Design review of an antibody Fv against a Dendrolimus odorant binding protein

The target is an odorant binding protein from Dendrolimus: MQIHSSVSVFVVCAILFTGQTNCARTVVKAPPELAGPILETISACSRETKNNPERITSAMKENKVFEDDAFLKFIDCTFQKSGYAKPDGTLDIEKSVKVFPKNVDMKTVFENCNKDKGSTRVETTFKIYKCYQQTSPVQLVF

The starting Fv, numbered sequentially along each chain, is: VH: EVQLVQSGAEVKKPGASVKVSCKASGFTSTYPLTHWVRQRPGQGLEWIGWISEDSGNTMFDPKFQGKARITVDASISTAYLELSRLRSDDTAVYYCSRVSLRYWGQGTLVTVSS VL: AVVMTQTPLSLPVTLGQPASISCKSSQSSKGKILTLLFNWFQQRPGQSPKRLIYLISYRDSGVPDRFSGSGSGTDFTLKISRVEAEDLGVYYCWQMTWDDDTFGQGTKLEIK

The predicted pose of the binder on its target:
Amino acid sequence: MQIHSSVSVFVVCAILFTGQTNCARTVVKAPPELAGPILETISACSRETKNNPERITSAMKENKVFEDDAFLKFIDCTFQKSGYAKPDGTLDIEKSVKVFPKNVDMKTVFENCNKDKGSTRVETTFKIYKCYQQTSPVQLVF
Amino acid sequence: EVQLVQSGAEVKKPGASVKVSCKASGFTSTYPLTHWVRQRPGQGLEWIGWISEDSGNTMFDPKFQGKARITVDASISTAYLELSRLRSDDTAVYYCSRVSLRYWGQGTLVTVSS
Amino acid sequence: AVVMTQTPLSLPVTLGQPASISCKSSQSSKGKILTLLFNWFQQRPGQSPKRLIYLISYRDSGVPDRFSGSGSGTDFTLKISRVEAEDLGVYYCWQMTWDDDTFGQGTKLEIK
């Protein structure tokens, strides 16, 4: 079988497992001491950017990526408040990898995604978030 | 060492205002929410509100809107709670707290009496 | 606004026996991910509150393993497997929601 280079890991996983409609990535749990503060910032940012709870739950549980301004501002807000993004909108890779188990190579994922620059901080972080959602080998849960 | 140090006790007359400070030390620049919590004599904990130190945005329990003001001076890592038009039933210990209410200040007693 | 209802409000105990404190949130299961922002606090007389349990079931550092938290949806429980004299005080539940943060009324744990 020849896999086209544009096929994501998600699509390949679904095909290889007999056509399941959803391809589950390996689930990893955020360290509890980080999860509380992260969830606190998600709650604050959802309120500040007027993103309803159902929408945020879909983004986090179903890996949905919304592309409207409110969601872009939500991503910017959460990454800035948590400190996982630098002032220019790129990820603080050293800090961000600590959310994941050491046996998962998230450093390479974040280094690659940090190359995705936009014209603004908000756009830059969103492009990086989208890249992360498309290329991460794991699903982060809380 | 992570620490929240609050300003000292205050005695005020009804109608006055008070401003309580909460200086943070040993914290990273992340997780910027500072919470304020009130405890009146013999009563339970009451959440007042929080400030996000990075944006200055605030959120309040409805009963404190217009009564409480929360501000921050990020240059000295200090958050402030200001209460206006004090009444005797505002007599309480006021706490600051950070990191999902993990770290707490020592509390500041504000006494309002005529 | 969310209401957190604790029961009982006063819990007389015999040392060495178990204790259980219930907290019920008026919040529906909407925004299910944020129901994880649920903590338990202990306050001894004259002291600041101390966080015991965060994210429903995780003990903070230095909290004895006789304390455990559980729950889901709207119903949450703090258990003490064997009450010791140092456990006496007031216990509060707390939840952060879309609308506000809310404490329960408190449960006073006292000697029978």

All structures and binding effects described here are inferred by computation, not measured.

The first candidate changes heavy Asp54 to Tyr and heavy Ser100 to Asn, and the predicted result is a large loss in binding. Asp54 forms a salt bridge with target Lys81, while Ser100 only grazes target Gly36, Pro37 and Glu40. Removing the charge is a plausible cause, but the candidate cannot be placed reliably on the target, so its contacts are unknown. The starting design remains the running best.

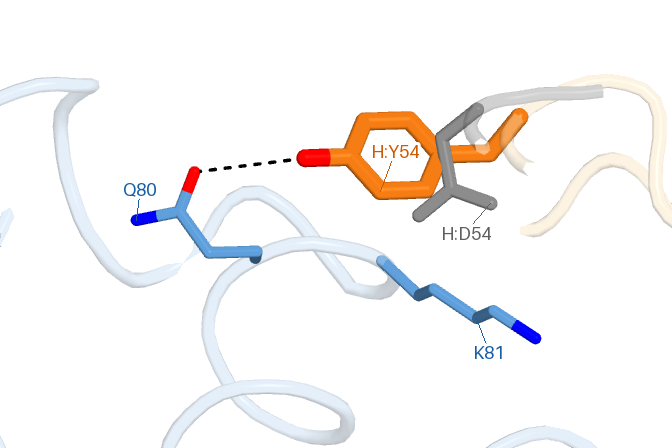
Heavy Asp54 to Tyr beside target Gln80 and Lys81, with the old side chain gray, the new one orange and target residues blue. Each close-up shows one of several predicted models, with close polar atoms joined by dashes; the text goes by what most predictions agree on, which may be fewer bonds.

For heavy Tyr31 to Asp with light Met96 to Ile, modelled binding is much weaker than in the running best. Tyr31 rests on target Pro37, and Met96 on target Glu40 and Ser43. No dependable complex emerges, though trading a ring for a carboxylate near an acidic target residue could be costly. Neither replacement is kept.

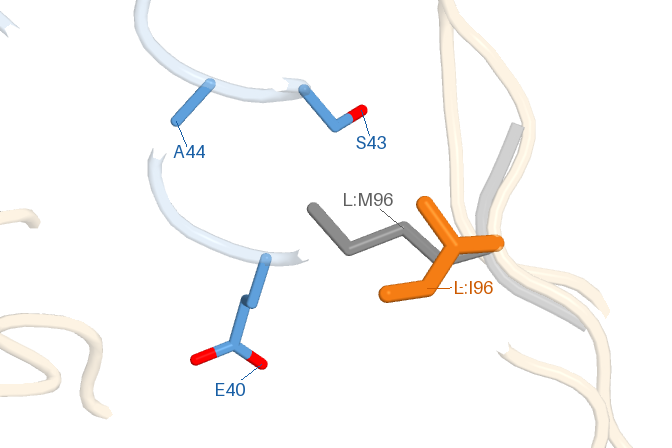
Light Met96 to Ile, laid onto the earlier pose, with target Glu40, Ser43 and Ala44.

With heavy Pro32 to Tyr and light Trp98 to Tyr, the binder is expected to bind less tightly. Heavy position 32 moves from target Lys81 to Pro37. Light Tyr98 retains contact with target Ser46, Pro53 and Ile56 and the backbone hydrogen bond to Arg47, but loses Asn52. Heavy Asp54 also stops packing against target Lys81, and light Ile33 leaves target Met60, so the cost may be spread across both chains. The pair is dropped.

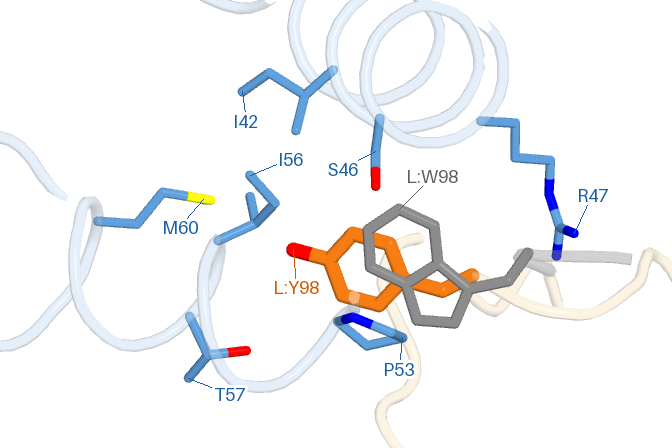
Light Trp98 to Tyr among target Ser46, Arg47, Pro53 and Ile56.

The prediction for heavy Leu33 to Thr, made alone, is a loss. Leucine lies against target Glu40 and Ala44, whereas threonine scarcely reaches Glu40. The shorter, more polar side chain probably leaves this stretch of helix poorly covered, and Leu33 stays.

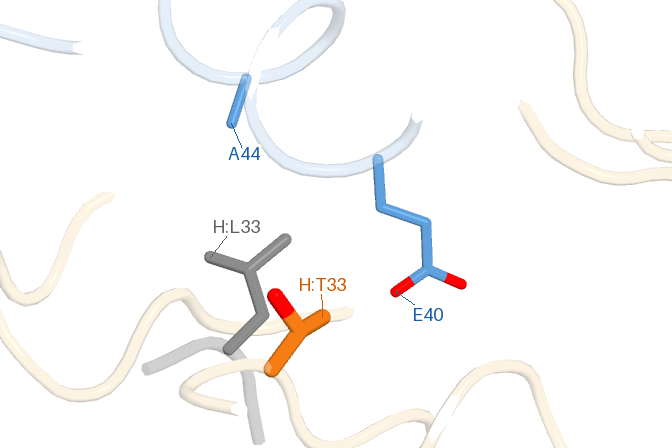
Heavy Leu33 to Thr facing target Glu40 and Ala44.

Changing heavy Asp54 to Trp and light Ile33 to Leu greatly weakens computed binding. Tryptophan cannot reproduce the salt bridge to target Lys81, while leucine is a mild substitute for an isoleucine touching target Leu39 and Met60. The lost charge is again the likelier cause, although there is no trustworthy structure to check. Both are discarded.

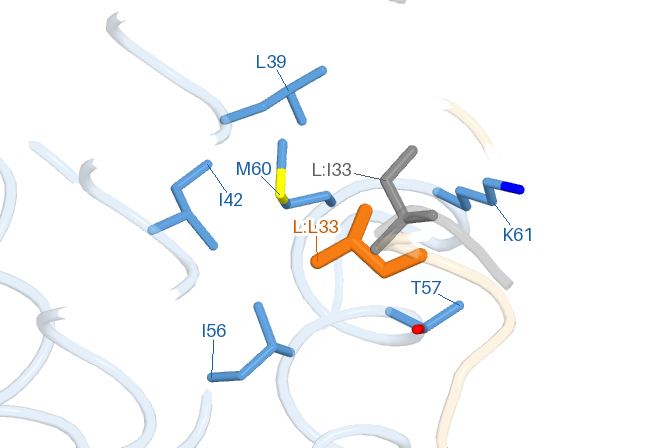
Light Ile33 to Leu near target Leu39, Ile42, Ile56 and Met60.

With light Tyr54 to Arg and light Tyr58 to Asp, binding is expected to be about as tight as before. Both new side chains still meet target Pro32, and the hydrogen bond from Tyr58 to target Lys29 disappears. This suggests that the proline does not require aromatic partners here. The running best is unchanged.

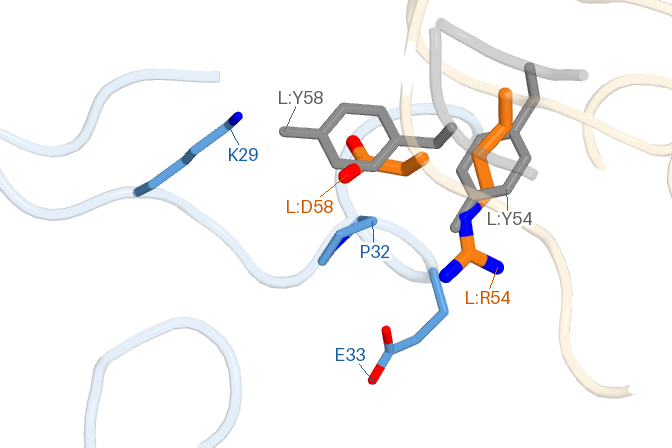
Light Tyr54 to Arg and Tyr58 to Asp with target Lys29, Pro32 and Glu33.

The computed outcome for light Leu55 to Ala with light Tyr58 to Leu is a large loss. Leu55 covers target Pro32 and Ala35, and Tyr58 reaches target Pro32 and Lys29. Since position 58 has already tolerated a change, the smaller hydrophobic surface at 55 is suspect, but the bound arrangement is too uncertain to confirm this. Neither goes forward.

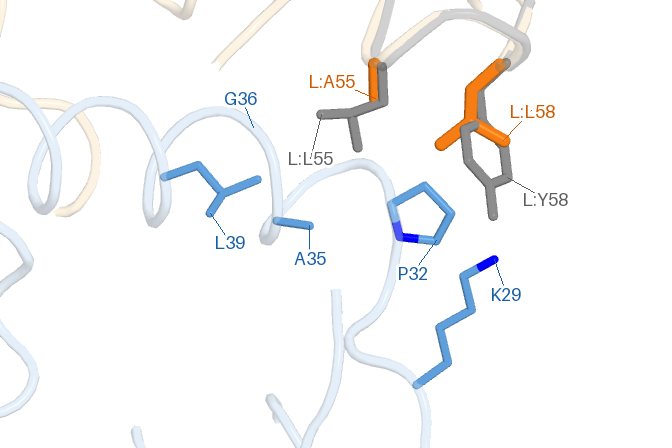
Light Leu55 to Ala and Tyr58 to Leu, laid onto the earlier pose, with target Lys29, Pro32 and Ala35.

For heavy Asn57 to Val with light Leu37 to Phe, predicted binding improves on the running best. Valine gives up a hydrogen bond to target Glu48 but sits against both Arg47 and Glu48. Phenylalanine extends the leucine's contact with target Leu39 to Gly36 and Glu40, plausibly because glycine leaves room for a flat ring on the helix. Heavy Tyr31 and Pro32 also close on target Glu40, while hydrogen bonds from heavy His35 to target Glu40 and heavy Ser52 to target Lys81 are lost. Broader packing seems to outweigh those bonds, though neither replacement can be credited alone. Both enter the running best.

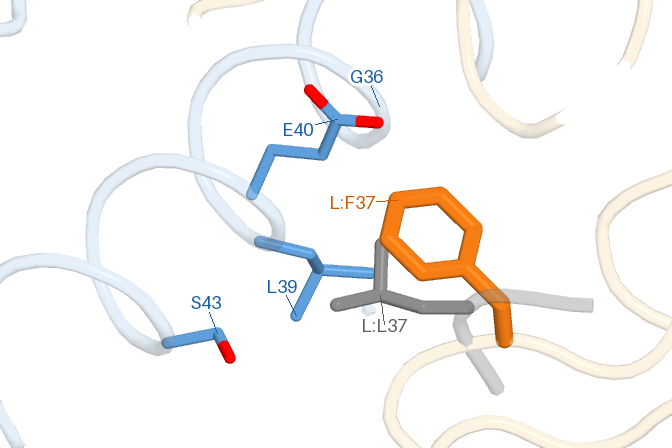
Light Leu37 to Phe against target Gly36, Leu39, Glu40 and Ser43.

With light Leu36 to Asn and light Tyr58 to Asn, the binder is expected to bind far less tightly. Position 36 loses its packing against target Ser43 and merely brushes Phe142, while position 58 stays on target Pro32. Heavy Pro32 loses its contact with target Glu40, and heavy Leu33 its backbone hydrogen bond to that residue. A small polar group at 36 may unsettle the wider fit. The pair is set aside.

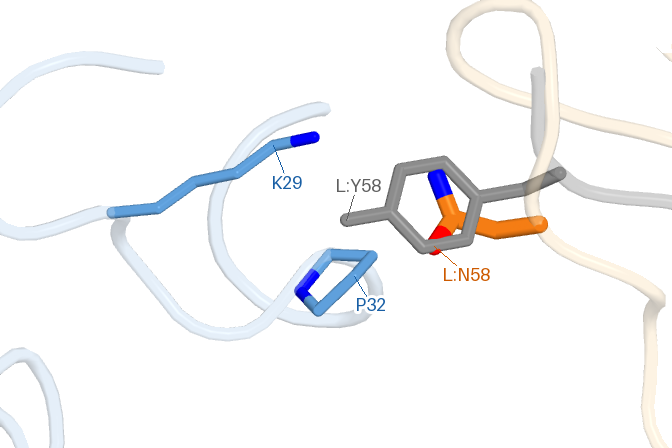
Light Tyr58 to Asn beside target Lys29 and Pro32.

The prediction for heavy Ser100 to Thr is a gain. In the running best, serine makes both a backbone and a side-chain hydrogen bond to target Glu40, and threonine keeps only the backbone one. The contacts do not explain the improvement, although a branched side chain might steady the loop. Thr100 is carried forward.

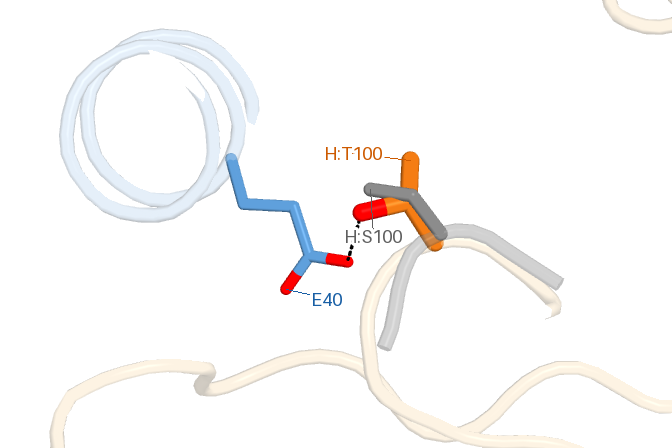
Heavy Ser100 to Thr beside target Glu40.

Changing light Lys32 to Tyr and light Tyr58 to Met sharply weakens modelled binding. Lysine hardly touches target Thr57, whereas tyrosine settles on target Pro53 and Glu54, and methionine keeps target Pro32. The whole binder shifts, bringing heavy Thr30 and Tyr31 onto target Ser82 and costing heavy Pro32 and Leu33 interactions with target Glu40. The new peripheral contacts may come at the expense of central ones. Neither replacement is retained.

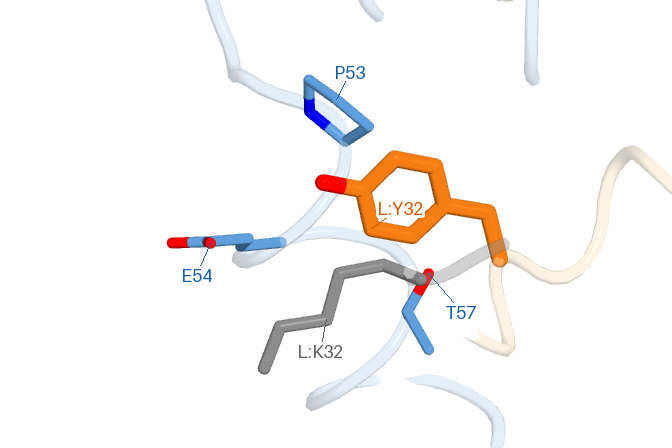
Light Lys32 to Tyr, with the old binder laid onto the new pose, near target Pro53, Glu54 and Thr57.

With light Trp98 to Leu and light Asp99 to Asn, the binder is expected to bind more tightly. Leucine keeps the tryptophan's contacts with target Ile42, Ser43, Pro53 and Ile56, losing Met60 and a hydrogen bond to Thr57. Asn99 reaches target Pro53, where aspartate had no lasting partner. Light Gly31 gains a backbone hydrogen bond to target Lys61, and heavy Thr100 loses its own to target Glu40. Leucine may suffice for this largely hydrophobic patch, and removing a charge near target Glu54 may help, but the effects cannot be separated. Both join the running best.

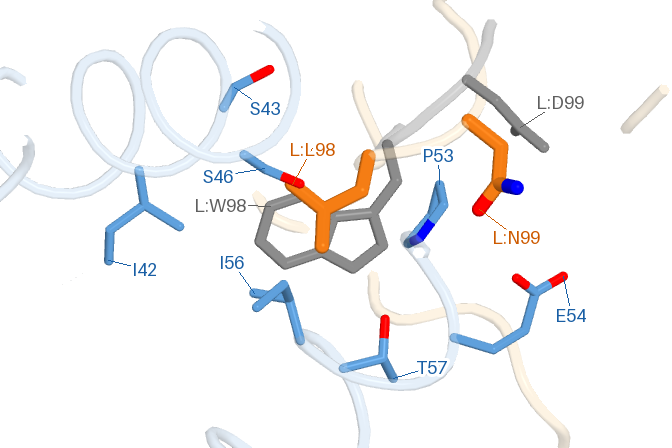
Light Trp98 to Leu and Asp99 to Asn with target Ile42, Ser43, Pro53, Glu54 and Ile56.

The computed outcome for light Tyr54 to Leu with light Leu98 to His is a large loss. Position 54 moves from target Pro32 to Gly36. Histidine keeps target Pro53 and makes a backbone hydrogen bond to Arg47, but leaves Ile42, Ser43 and Ile56. Hydrogen bonds return from heavy Thr100 to target Glu40 and light Tyr58 to target Lys29, apparently without making up for the lost nonpolar contact. The running best stands.

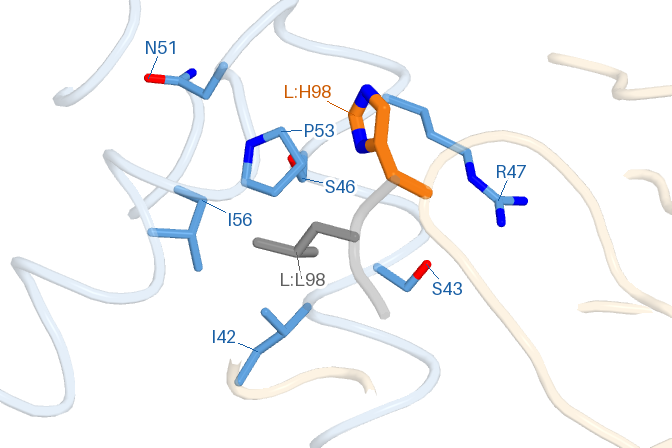
Light Leu98 to His among target Ile42, Ser43, Arg47, Pro53 and Ile56.

For light Ser29 to Gln with light Tyr58 to Arg, predicted binding is essentially unchanged. Gln29 has no stable partner, so the serine's backbone hydrogen bond to target Lys61 goes, while Arg58 still rests on target Pro32. Both positions appear tolerant, unless the effects cancel. Neither replacement is adopted.

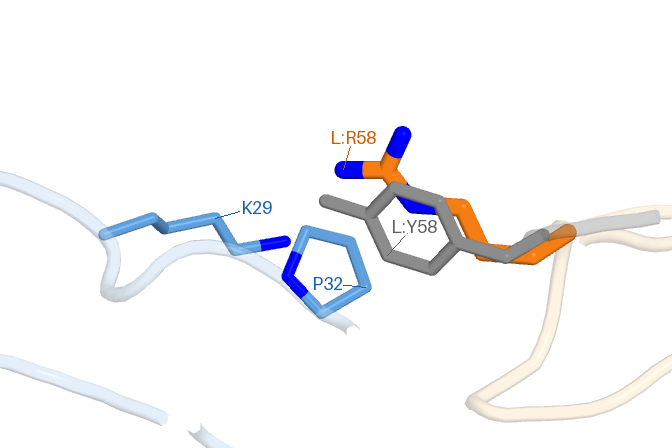
Light Tyr58 to Arg beside target Lys29 and Pro32.

With heavy Asp54 to Pro and heavy Ser55 to Met, the binder is expected to bind much less tightly. Proline forfeits the salt bridge and only skims target Lys81. Methionine makes fuller contact with target Glu48 than serine did, but light Phe37 loses target Glu40. The missing charge is again a likely cause, and proline may also distort the loop. Both are dropped.

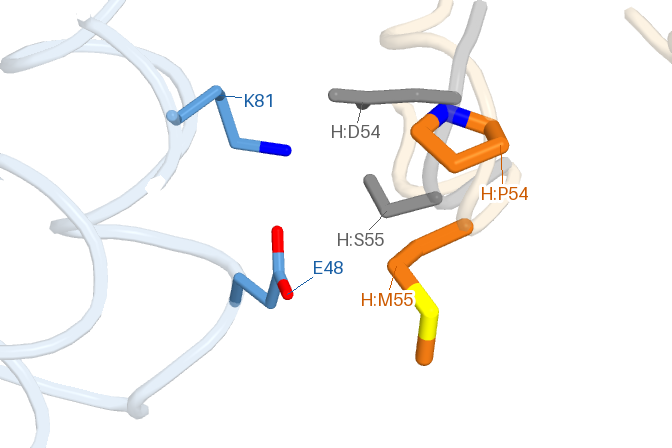
Heavy Asp54 to Pro and Ser55 to Met with target Glu48 and Lys81.

The best design overall carries heavy Asn57 to Val and Ser100 to Thr, together with light Leu37 to Phe, Trp98 to Leu and Asp99 to Asn. It is predicted to bind far better than the start, and its interface is modelled with confidence.

Its sequence is: VH: EVQLVQSGAEVKKPGASVKVSCKASGFTSTYPLTHWVRQRPGQGLEWIGWISEDSGVTMFDPKFQGKARITVDASISTAYLELSRLRSDDTAVYYCSRVTLRYWGQGTLVTVSS VL: AVVMTQTPLSLPVTLGQPASISCKSSQSSKGKILTLFFNWFQQRPGQSPKRLIYLISYRDSGVPDRFSGSGSGTDFTLKISRVEAEDLGVYYCWQMTLNDDTFGQGTKLEIK

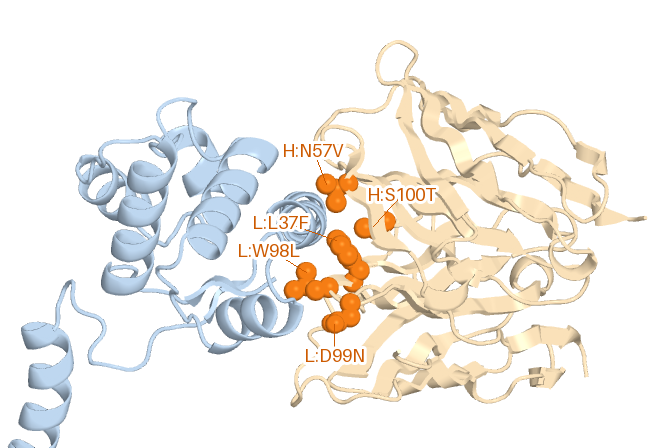
The final complex, with the target pale blue, the binder pale orange and side chains that differ from the start as orange spheres.

The predictions favor close packing along the target helix from Gly36 to Glu48. Heavy Tyr31, Pro32 and Leu33 and light Phe37 gather around target Glu40, light Leu36 meets target Ser43, and heavy Trp50, Val57 and Met59 cover target Arg47. Aromatic or aliphatic side chains suit these positions. Single replacements support leucine over threonine at heavy 33 and threonine over serine at heavy 100, while the other preferences rest on paired changes or contacts alone. They include an acid at heavy 54 for target Lys81, leucine at light 55 for target Pro32, and leucine at light 98 beside a neutral Asn99 for the patch formed by target Ile42, Pro53 and Ile56.

Light 58 reaches target Pro32 with varied side chains, but no candidate that changes it improves predicted binding. The computed results argue against removing the charge at heavy 54, putting small or polar residues at the main packing positions, and adding peripheral bulk that draws the heavy chain away from target Glu40. Hydrogen bonds alone are a poor guide here, since every predicted gain gives up some hydrogen bonding.